The nanobody covered a mostly helical surface of a CbrC family protein from Planctomycetia. One long helix ran through the site, mixing nonpolar and charged side chains, with shorter helical stretches and the N-terminal loop alongside it.

Target sequence: MGTIFRYIDDSILPHYVEKEKHCQVCEQEKPQYQIYIDIEFEDSVEQYFSACAECIRKIPLRYFSPKDDEGIIQQLVNQHHPKGTKSASQRFAMMVNICDEYRRTPRLPNFIQHDDWPHCCGDFAEFIGDAGETFFGPYHEFEWWGPENDGALEYGLEGMIGGEDRVSLFRCLACEKKYWTFQCT

Starting nanobody sequence: QVQLQESGGGLVQAGGSLRLSCAASGSNFSTNSYGWYRQAPGKEREFVAGITIAGLTAYADSVKGRFTISRDNAKNTVYLQMNSLKPEDTAVYYCAVYTPNYSAFDPSETDIIAYWGQGTQVTVSS

The predicted pose of the binder on its target:
Amino acid sequence: MGTIFRYIDDSILPHYVEKEKHCQVCEQEKPQYQIYIDIEFEDSVEQYFSACAECIRKIPLRYFSPKDDEGIIQQLVNQHHPKGTKSASQRFAMMVNICDEYRRTPRLPNFIQHDDWPHCCGDFAEFIGDAGETFFGPYHEFEWWGPENDGALEYGLEGMIGGEDRVSLFRCLACEKKYWTFQCT
Amino acid sequence: QVQLQESGGGLVQAGGSLRLSCAASGSNFSTNSYGWYRQAPGKEREFVAGITIAGLTAYADSVKGRFTISRDNAKNTVYLQMNSLKPEDTAVYYCAVYTPNYSAFDPSETDIIAYWGQGTQVTVSS
């Protein structure tokens, strides 16, 4: 489980720091991550930012682009914590925490077309790197996360390594089940 | 730093309806999740309904299907529409604002409530 971002493994995080040395929010020299935010000014201008983890925590949540994630989060929490194991209040508090954390998580995985973050055991999985770039096997335990008719399945995980697009790897925070994703243009 | 002011309480007959409003003042309304709680005389405060920043809702079983929580970000206001009211709904109703707890995956409700309103009385007569 990540200590800087819950859904990003601490060991791989340094490989995804932006080239810029200074946080665009606090202007201090700190490791920075790419985020995309919708800033509502009088003219409603959207801006790309490179920001440190501390500042990412401080940006008002409304500025983070909607991810169509809350329906998934409600379903995950309610199915994993059915009536009688957690109160409605406890489940709602979990939804609040997961939604806030997920929206603030830098989109380091290779999601070219859309966010498709693996989820398991009532939570999002932890991103543990890109195959052949920041994670070097073994790969045999990873299961495909995506449409069952996707062309990537014909080549398999290892067959997709080394192309123009990255093979992103994930691990469930609770049961440690492992997933791979792939998206291309 | 966030101030919460409830209104819309009062006396109503069983089967009736009321709409509670919670006006939030401060710089952060649209970045917060909100909840309604209630406390009847001699009882502990209990969760009624919650709404996330994106409008996802949750309800206590005792009010599901009768109460609806909503929010209007332009007016910095959270609402609780209460229909088919029963005498057991009699309580002081409180608005609450949530602060996420990043160090706890499974927080109790009290770990993430930052501020409470003053409360508004709802009395349902038979």

Every structure and binding effect described here was a computational prediction, not a measurement. Each mutant was compared with the parent sequence, meaning the best design up to that point. All changes were in the nanobody, whose residues are numbered sequentially rather than by an antibody scheme.

## Mutant 1: S33L and P107E

Ser33 in CDR1 rested on the target's Val96, while Pro107 in CDR3 grazed its Ala93 and Asn97. The predicted effect of S33L with P107E was strongly negative, and both were dropped. No reliable binding pose emerged. Leucine may have crowded the helix, though the glutamate could also have been responsible.

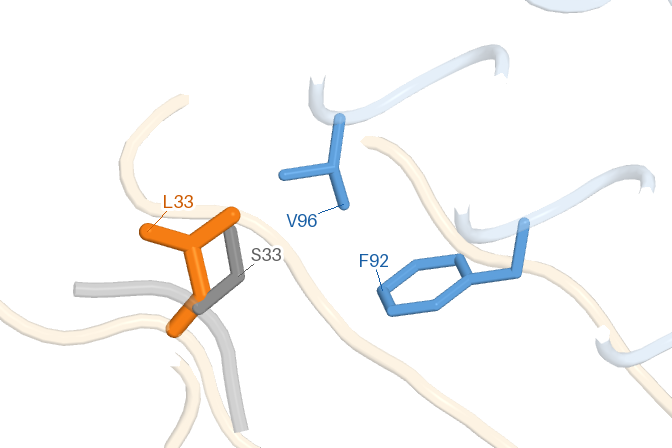
S33L beside target Phe92 and Val96, with the old side chain gray, the new one orange and target residues blue. Only one of the repeated predictions is pictured each time, with dashes for its possible hydrogen bonds; the discussion ignores those that don't recur across predictions.

## Mutant 2: G50T and N101R

Gly50 in CDR2 lay just within reach of target Phe92, and the backbone of Asn101 in CDR3 hydrogen-bonded to target Asn97. With G50T and N101R, the nanobody was predicted to bind far more weakly, so the parent sequence stayed. Its placement was uncertain. Both changes added bulk, perhaps where there was little room.

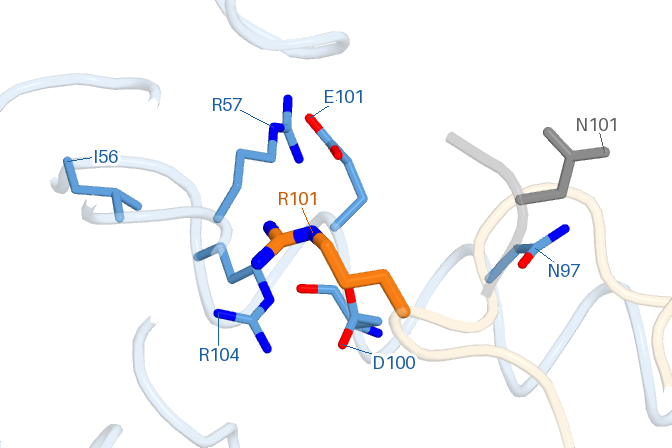
N101R laid onto the parent's pose, near target Asn97, Asp100 and Glu101.

## Mutant 3: I53R and I112L

Ile53 in CDR2 lay against target Leu61 and Arg62, and Ile112 in CDR3 against target Ala93. The mutant carrying I53R and I112L was inferior by the score and was set aside. It gave no trustworthy complex, but an arginine facing a leucine and another arginine was a plausible mismatch.

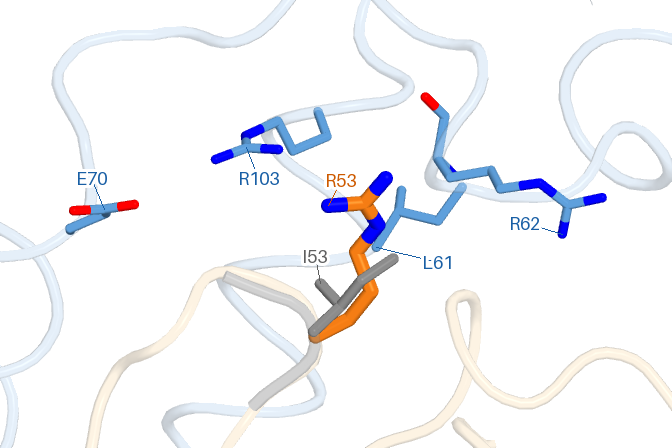
I53R with target Leu61, Arg62, Glu70 and Arg103.

## Mutant 4: T52R and E109S

Thr52 in CDR2 touched target Phe92, and Glu109 in CDR3 hydrogen-bonded to target Ser89. Together, T52R and E109S were predicted to diminish binding greatly, and neither was kept. The new contacts could not be assigned. Burying a long, charged side chain may have been costly, as may losing the hydrogen bond.

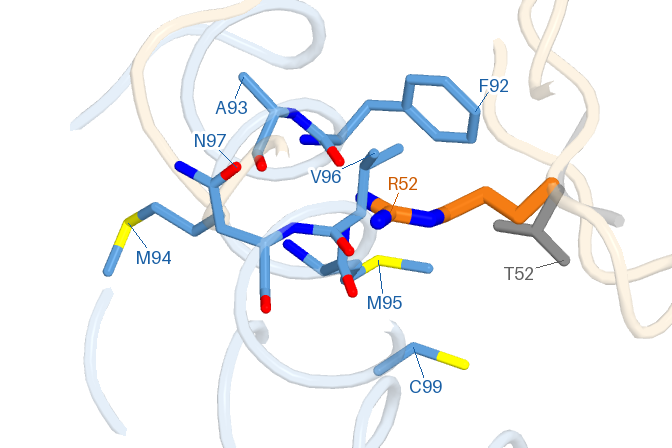
T52R laid onto the parent's pose, near target Phe92, Met95 and Val96.

## Mutant 5: A58I

A58I enlarged a CDR2 alanine whose methyl group touched target Phe92. This mutant was predicted to bind more tightly and became the parent sequence. Ile58 kept that contact and also reached the target's Ala88, Arg91 and Met95. The branched hydrocarbon probably filled space along successive helical turns that alanine had left empty.

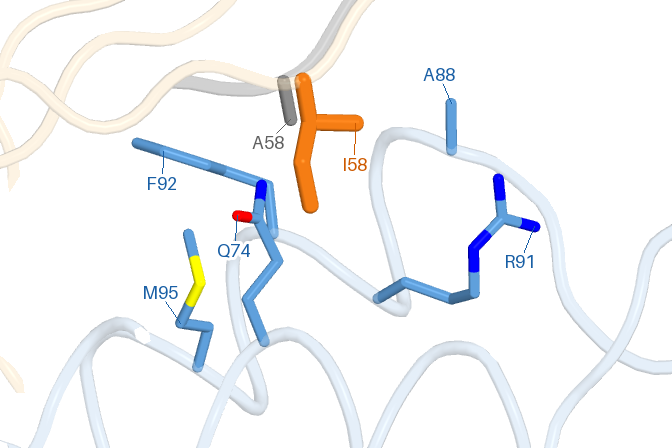
A58I among target Ala88, Arg91, Phe92 and Met95.

## Mutant 6: T31S and Y102R

Thr31 in CDR1 contacted target Pro60 and Arg62, while Tyr102 in CDR3 lay against target Arg57 and Arg104. T31S with Y102R had a positive predicted effect, and both were carried forward.

Ser31 nestled against target Pro60 and Leu61, hydrogen-bonding to the backbone of Leu61 and Arg62 and to the Arg62 side chain. The nanobody's Asn28 now met Pro60 too. Arg102 formed a salt bridge with target Glu101 and a hydrogen bond to the backbone of target Ile4, despite sitting near the target's positive Arg57. Either set of polar contacts could have supplied the gain.

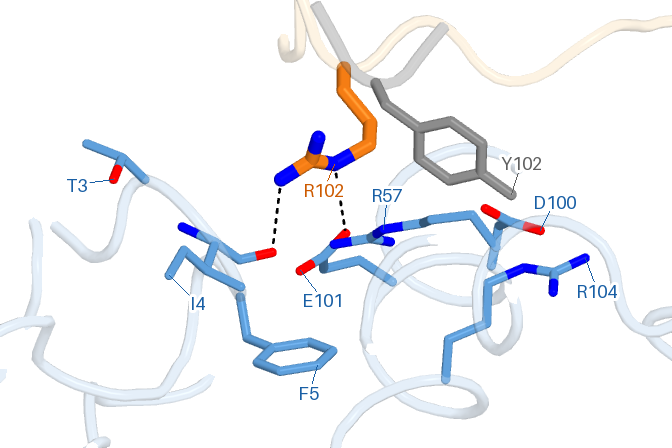
Y102R with target Ile4, Arg57, Glu101 and Arg104.

## Mutant 7: T57S and P100A

Thr57 in CDR2 hydrogen-bonded through its backbone to target Gln74, and Pro100 in CDR3 leaned on target Asp100. T57S and P100A left predicted binding about the same and were not adopted. Ala100 still met Asp100, Ser57 only skimmed Gln74, and framework Asp61 no longer packed against target Lys83. The lost contacts apparently contributed little.

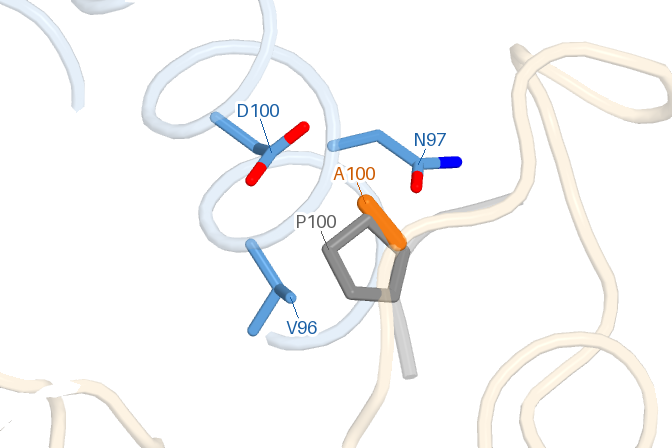
P100A beside target Val96, Asn97 and Asp100.

## Mutant 8: P107V

P107V replaced a CDR3 proline that now rested on target Ala93. The predicted effect was essentially neutral, leaving the parent sequence in place. Val107 made only glancing contact with target Asn97, suggesting that the proline ring was dispensable here.

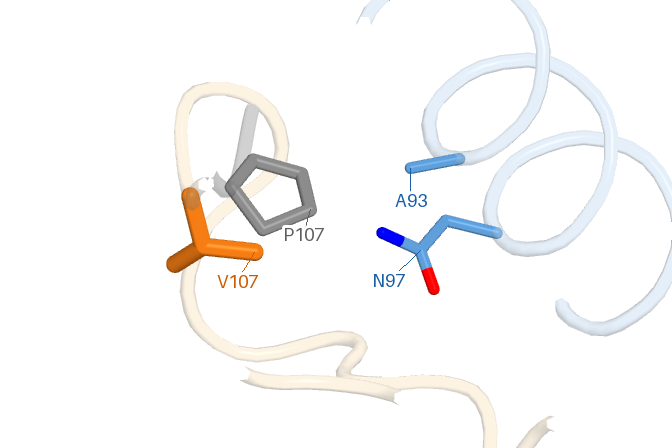
P107V near target Ala93 and Asn97.

## Mutant 9: I53F and F105R

Ile53 still touched target Leu61 and Arg62. Phe105 in CDR3 lay among the target's Arg6, Asn97, Ile98 and Glu101, its backbone hydrogen-bonded to Asn97. I53F with F105R was predicted to boost binding, and this mutant became the parent sequence.

Phe53 met target Leu61, Cys99 and Arg103. Arg105 lay against target Met1 and hydrogen-bonded through its backbone to target Arg6. Pro107 gained backbone hydrogen bonds to the target's Met94 and Asn97, plus contact with its Ile98. Meanwhile, Asp61 lost its salt bridge to target Lys83, and Arg102 its bond to target Ile4. The gain may have come from the broad aromatic ring, a reseated CDR3, or both.

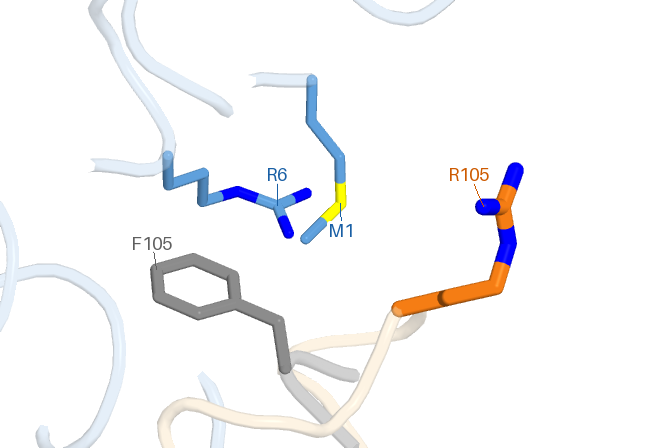
F105R near target Met1 and Arg6, with the old nanobody laid onto the new pose.

## Mutant 10: N28I and Y34L

In CDR1, Asn28 touched target Pro60 and hydrogen-bonded to target Arg62, while Tyr34 brushed target Phe92. N28I with Y34L was predicted to bind more weakly and was discarded. Ile28 found no lasting partner, Leu34 remained marginal, and Ser31 lost its hold on target Pro60 and Leu61. Ser33 reached Phe92, and framework Lys64 came near the like-charged target Arg91. Removing the asparagine's amide may have loosened CDR1.

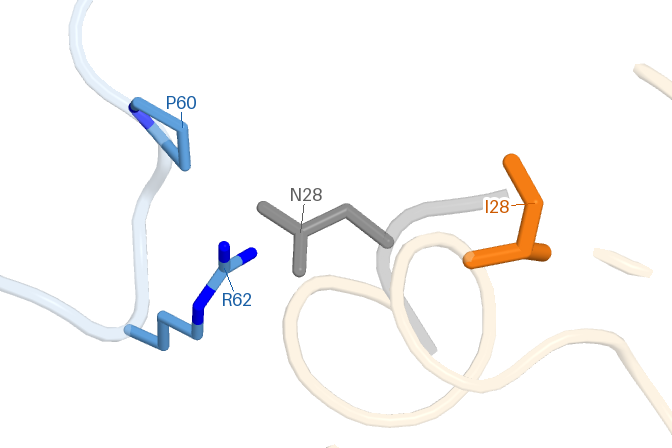
N28I beside target Pro60 and Arg62.

## Mutant 11: P107S and S108N

Pro107 made backbone hydrogen bonds to target Met94 and Asn97 and touched target Ile98. Its neighbor Ser108 contacted the target's Lys86, Gln90 and Met94, hydrogen-bonding to the lysine. By the score, P107S with S108N was about level with the parent sequence, which was retained.

Both new residues largely left the target, and Arg105 and Thr110 lost contacts with target Arg6 and Ser89, respectively. Arg102 regained its bond to target Ile4. The contacts did not explain why these losses cost so little.

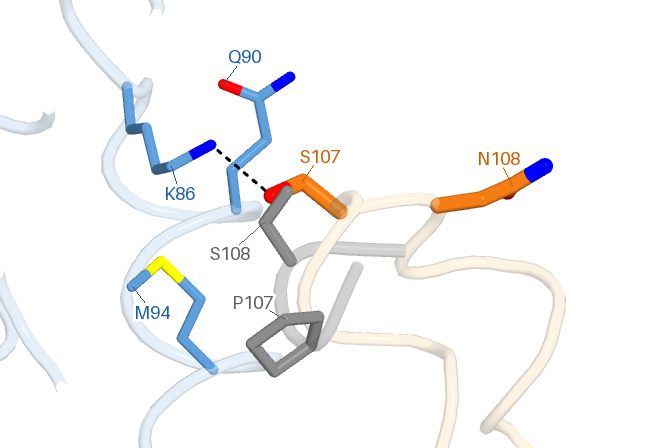
P107S and S108N near target Lys86, Gln90 and Met94, with the old nanobody laid onto the new pose.

## Mutant 12: G50N and T52I

Gly50 grazed target Phe92, and Thr52 sat against target Phe92 and Met95. Combining G50N with T52I had a large negative predicted effect, and the pair was rejected. No dependable pose was found. Although isoleucine generally suits nonpolar neighbors, either enlargement could have pushed CDR2 off the helix.

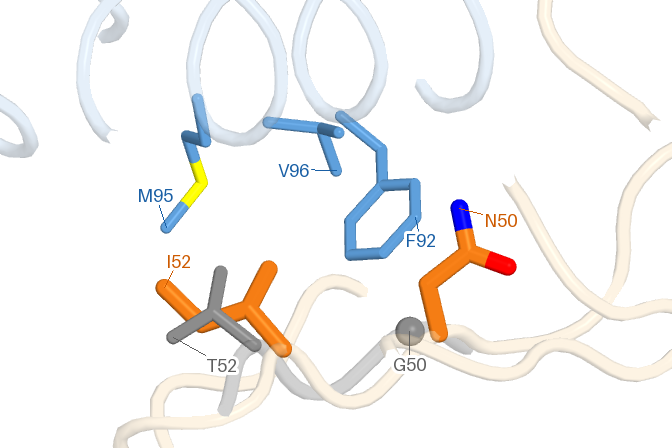
T52I and G50N with target Phe92, Met95 and Val96.

## Mutant 13: T52K

T52K changed only the threonine lying against target Phe92 and Met95. Binding was predicted to be much weaker, so threonine stayed. The complex could not be modelled with confidence, but this change isolated position 52 as sensitive. Limited space would fit the lysine, arginine and isoleucine mutants alike, with buried charge a possible extra cost for the first two.

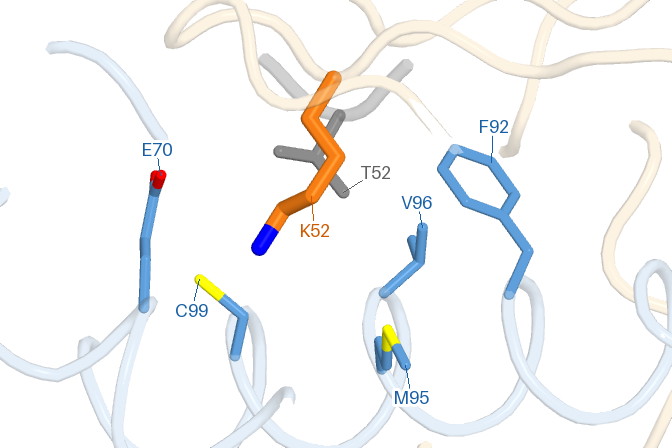
T52K among target Glu70, Phe92, Met95 and Val96.

## Mutant 14: S31R and G50I

Ser31 touched target Pro60 and Leu61 and hydrogen-bonded to the target backbone at Leu61 and Arg62, while Gly50 bordered target Phe92. S31R with G50I was far inferior by the score and went no further. Its binding geometry was unresolved. Either large side chain might have prevented the close approach that a small one allowed.

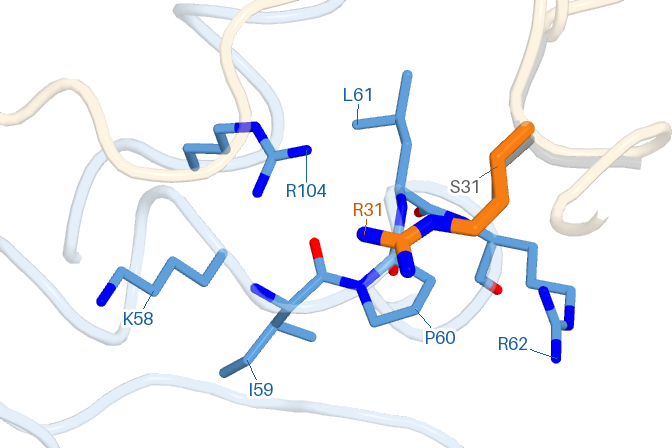
S31R laid onto the parent's pose, near target Pro60, Leu61 and Arg62.

## Mutant 15: A54P and Y59G

In CDR2, Ala54 contacted target Glu70, and Tyr59 lightly touched target Ala88 and Arg91. A54P and Y59G made little difference to predicted binding, and the parent sequence stood. Pro54 kept Glu70 and added target Cys99, Gly59 skimmed Ala88, and Pro100 lost target Val96. The tyrosine ring probably did little at the interface, although opposing effects could have cancelled.

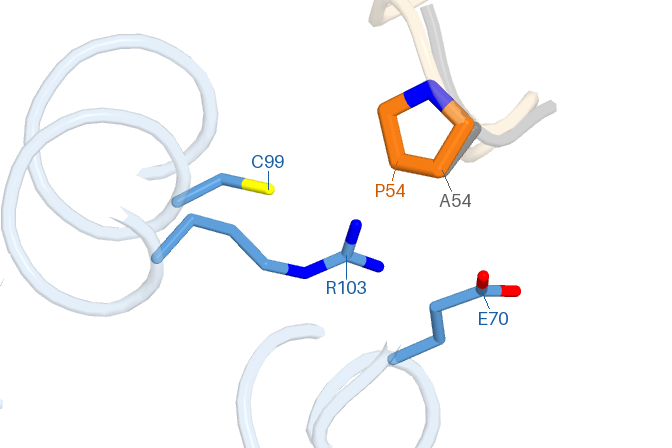
A54P beside target Glu70, Cys99 and Arg103.

## Mutant 16: Y34L and G50M

Tyr34 and Gly50 each made only faint contact with target Phe92. Y34L with G50M was predicted to diminish binding sharply and was not kept. No convincing pose resulted. Because the earlier mutant containing Y34L had suffered less, crowding by methionine was the likelier cause.

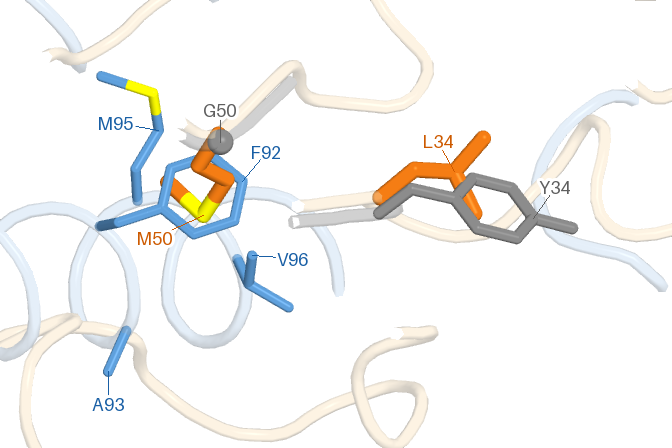
G50M and Y34L laid onto the parent's pose, near target Phe92, Met95 and Val96.

## Mutant 17: S31Y and D106N

Ser31 held the target backbone at Leu61 and Arg62, whereas Asp106 in CDR3 scarcely reached target Lys86. For S31Y with D106N, the predicted effect was strongly negative, and the parent sequence remained.

Tyr31 lay on target Pro60 and Arg62 without serine's hydrogen bonds, and Asn106 had no stable contact. Pro107 lost its bond to target Met94 and its contact with target Ile98. New interactions, including Tyr37 with target Ser89 and a salt bridge from Arg102 to target Asp100, evidently did not compensate. Tyrosine was probably too long to place its hydroxyl as serine had, though D106N may also have disturbed CDR3.

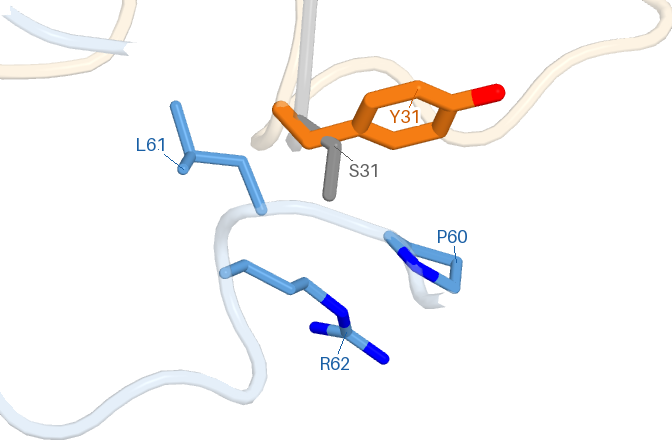
S31Y with target Pro60, Leu61 and Arg62.

## The final design and its lessons

The best design overall was mutant 9, which carried T31S, I53F, A58I, Y102R and F105R. It was predicted to bind far more tightly than the starting nanobody, and its interface was modelled with confidence.

Final sequence: QVQLQESGGGLVQAGGSLRLSCAASGSNFSSNSYGWYRQAPGKEREFVAGITFAGLTIYADSVKGRFTISRDNAKNTVYLQMNSLKPEDTAVYYCAVYTPNRSARDPSETDIIAYWGQGTQVTVSS

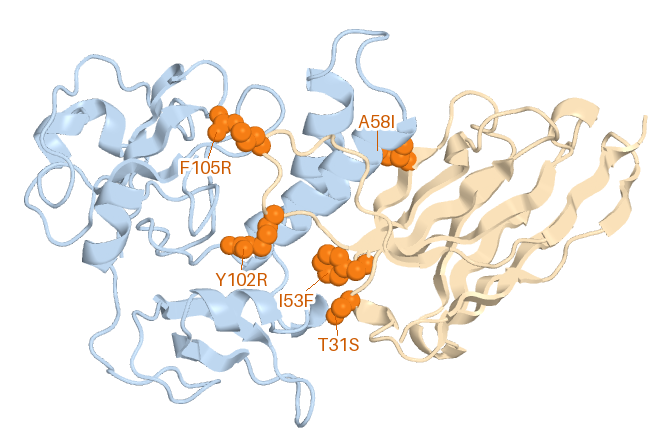
The final complex, with the target pale blue, the nanobody pale orange and side chains that differ from the start as orange spheres.

The predictions favored close nonpolar packing around the target's Phe92, Met95 and Val96, supplied by nanobody residues including Phe47, Thr52, Ile58, Tyr98 and Ile112. The branched hydrophobic residue at 58 was the only gain traced to a single change. Paired changes supported an aromatic ring at 53, arginines at 102 and 105 near the target's N-terminus, and hydrogen-bonding side chains in CDR1, with asparagine at 28 and a small serine at 31. Nanobody positions 54, 57, 59, 100, 107 and 108 tolerated the substitutions tried.

The predictions also favored keeping glycine at 50 and a compact threonine at 52. Every mutant that enlarged nanobody position 31, 33, 50 or 52 was predicted to bind far more weakly, although only T52K was tested alone. Bulk was best avoided at those positions, as was positive charge at 52 and probably 53.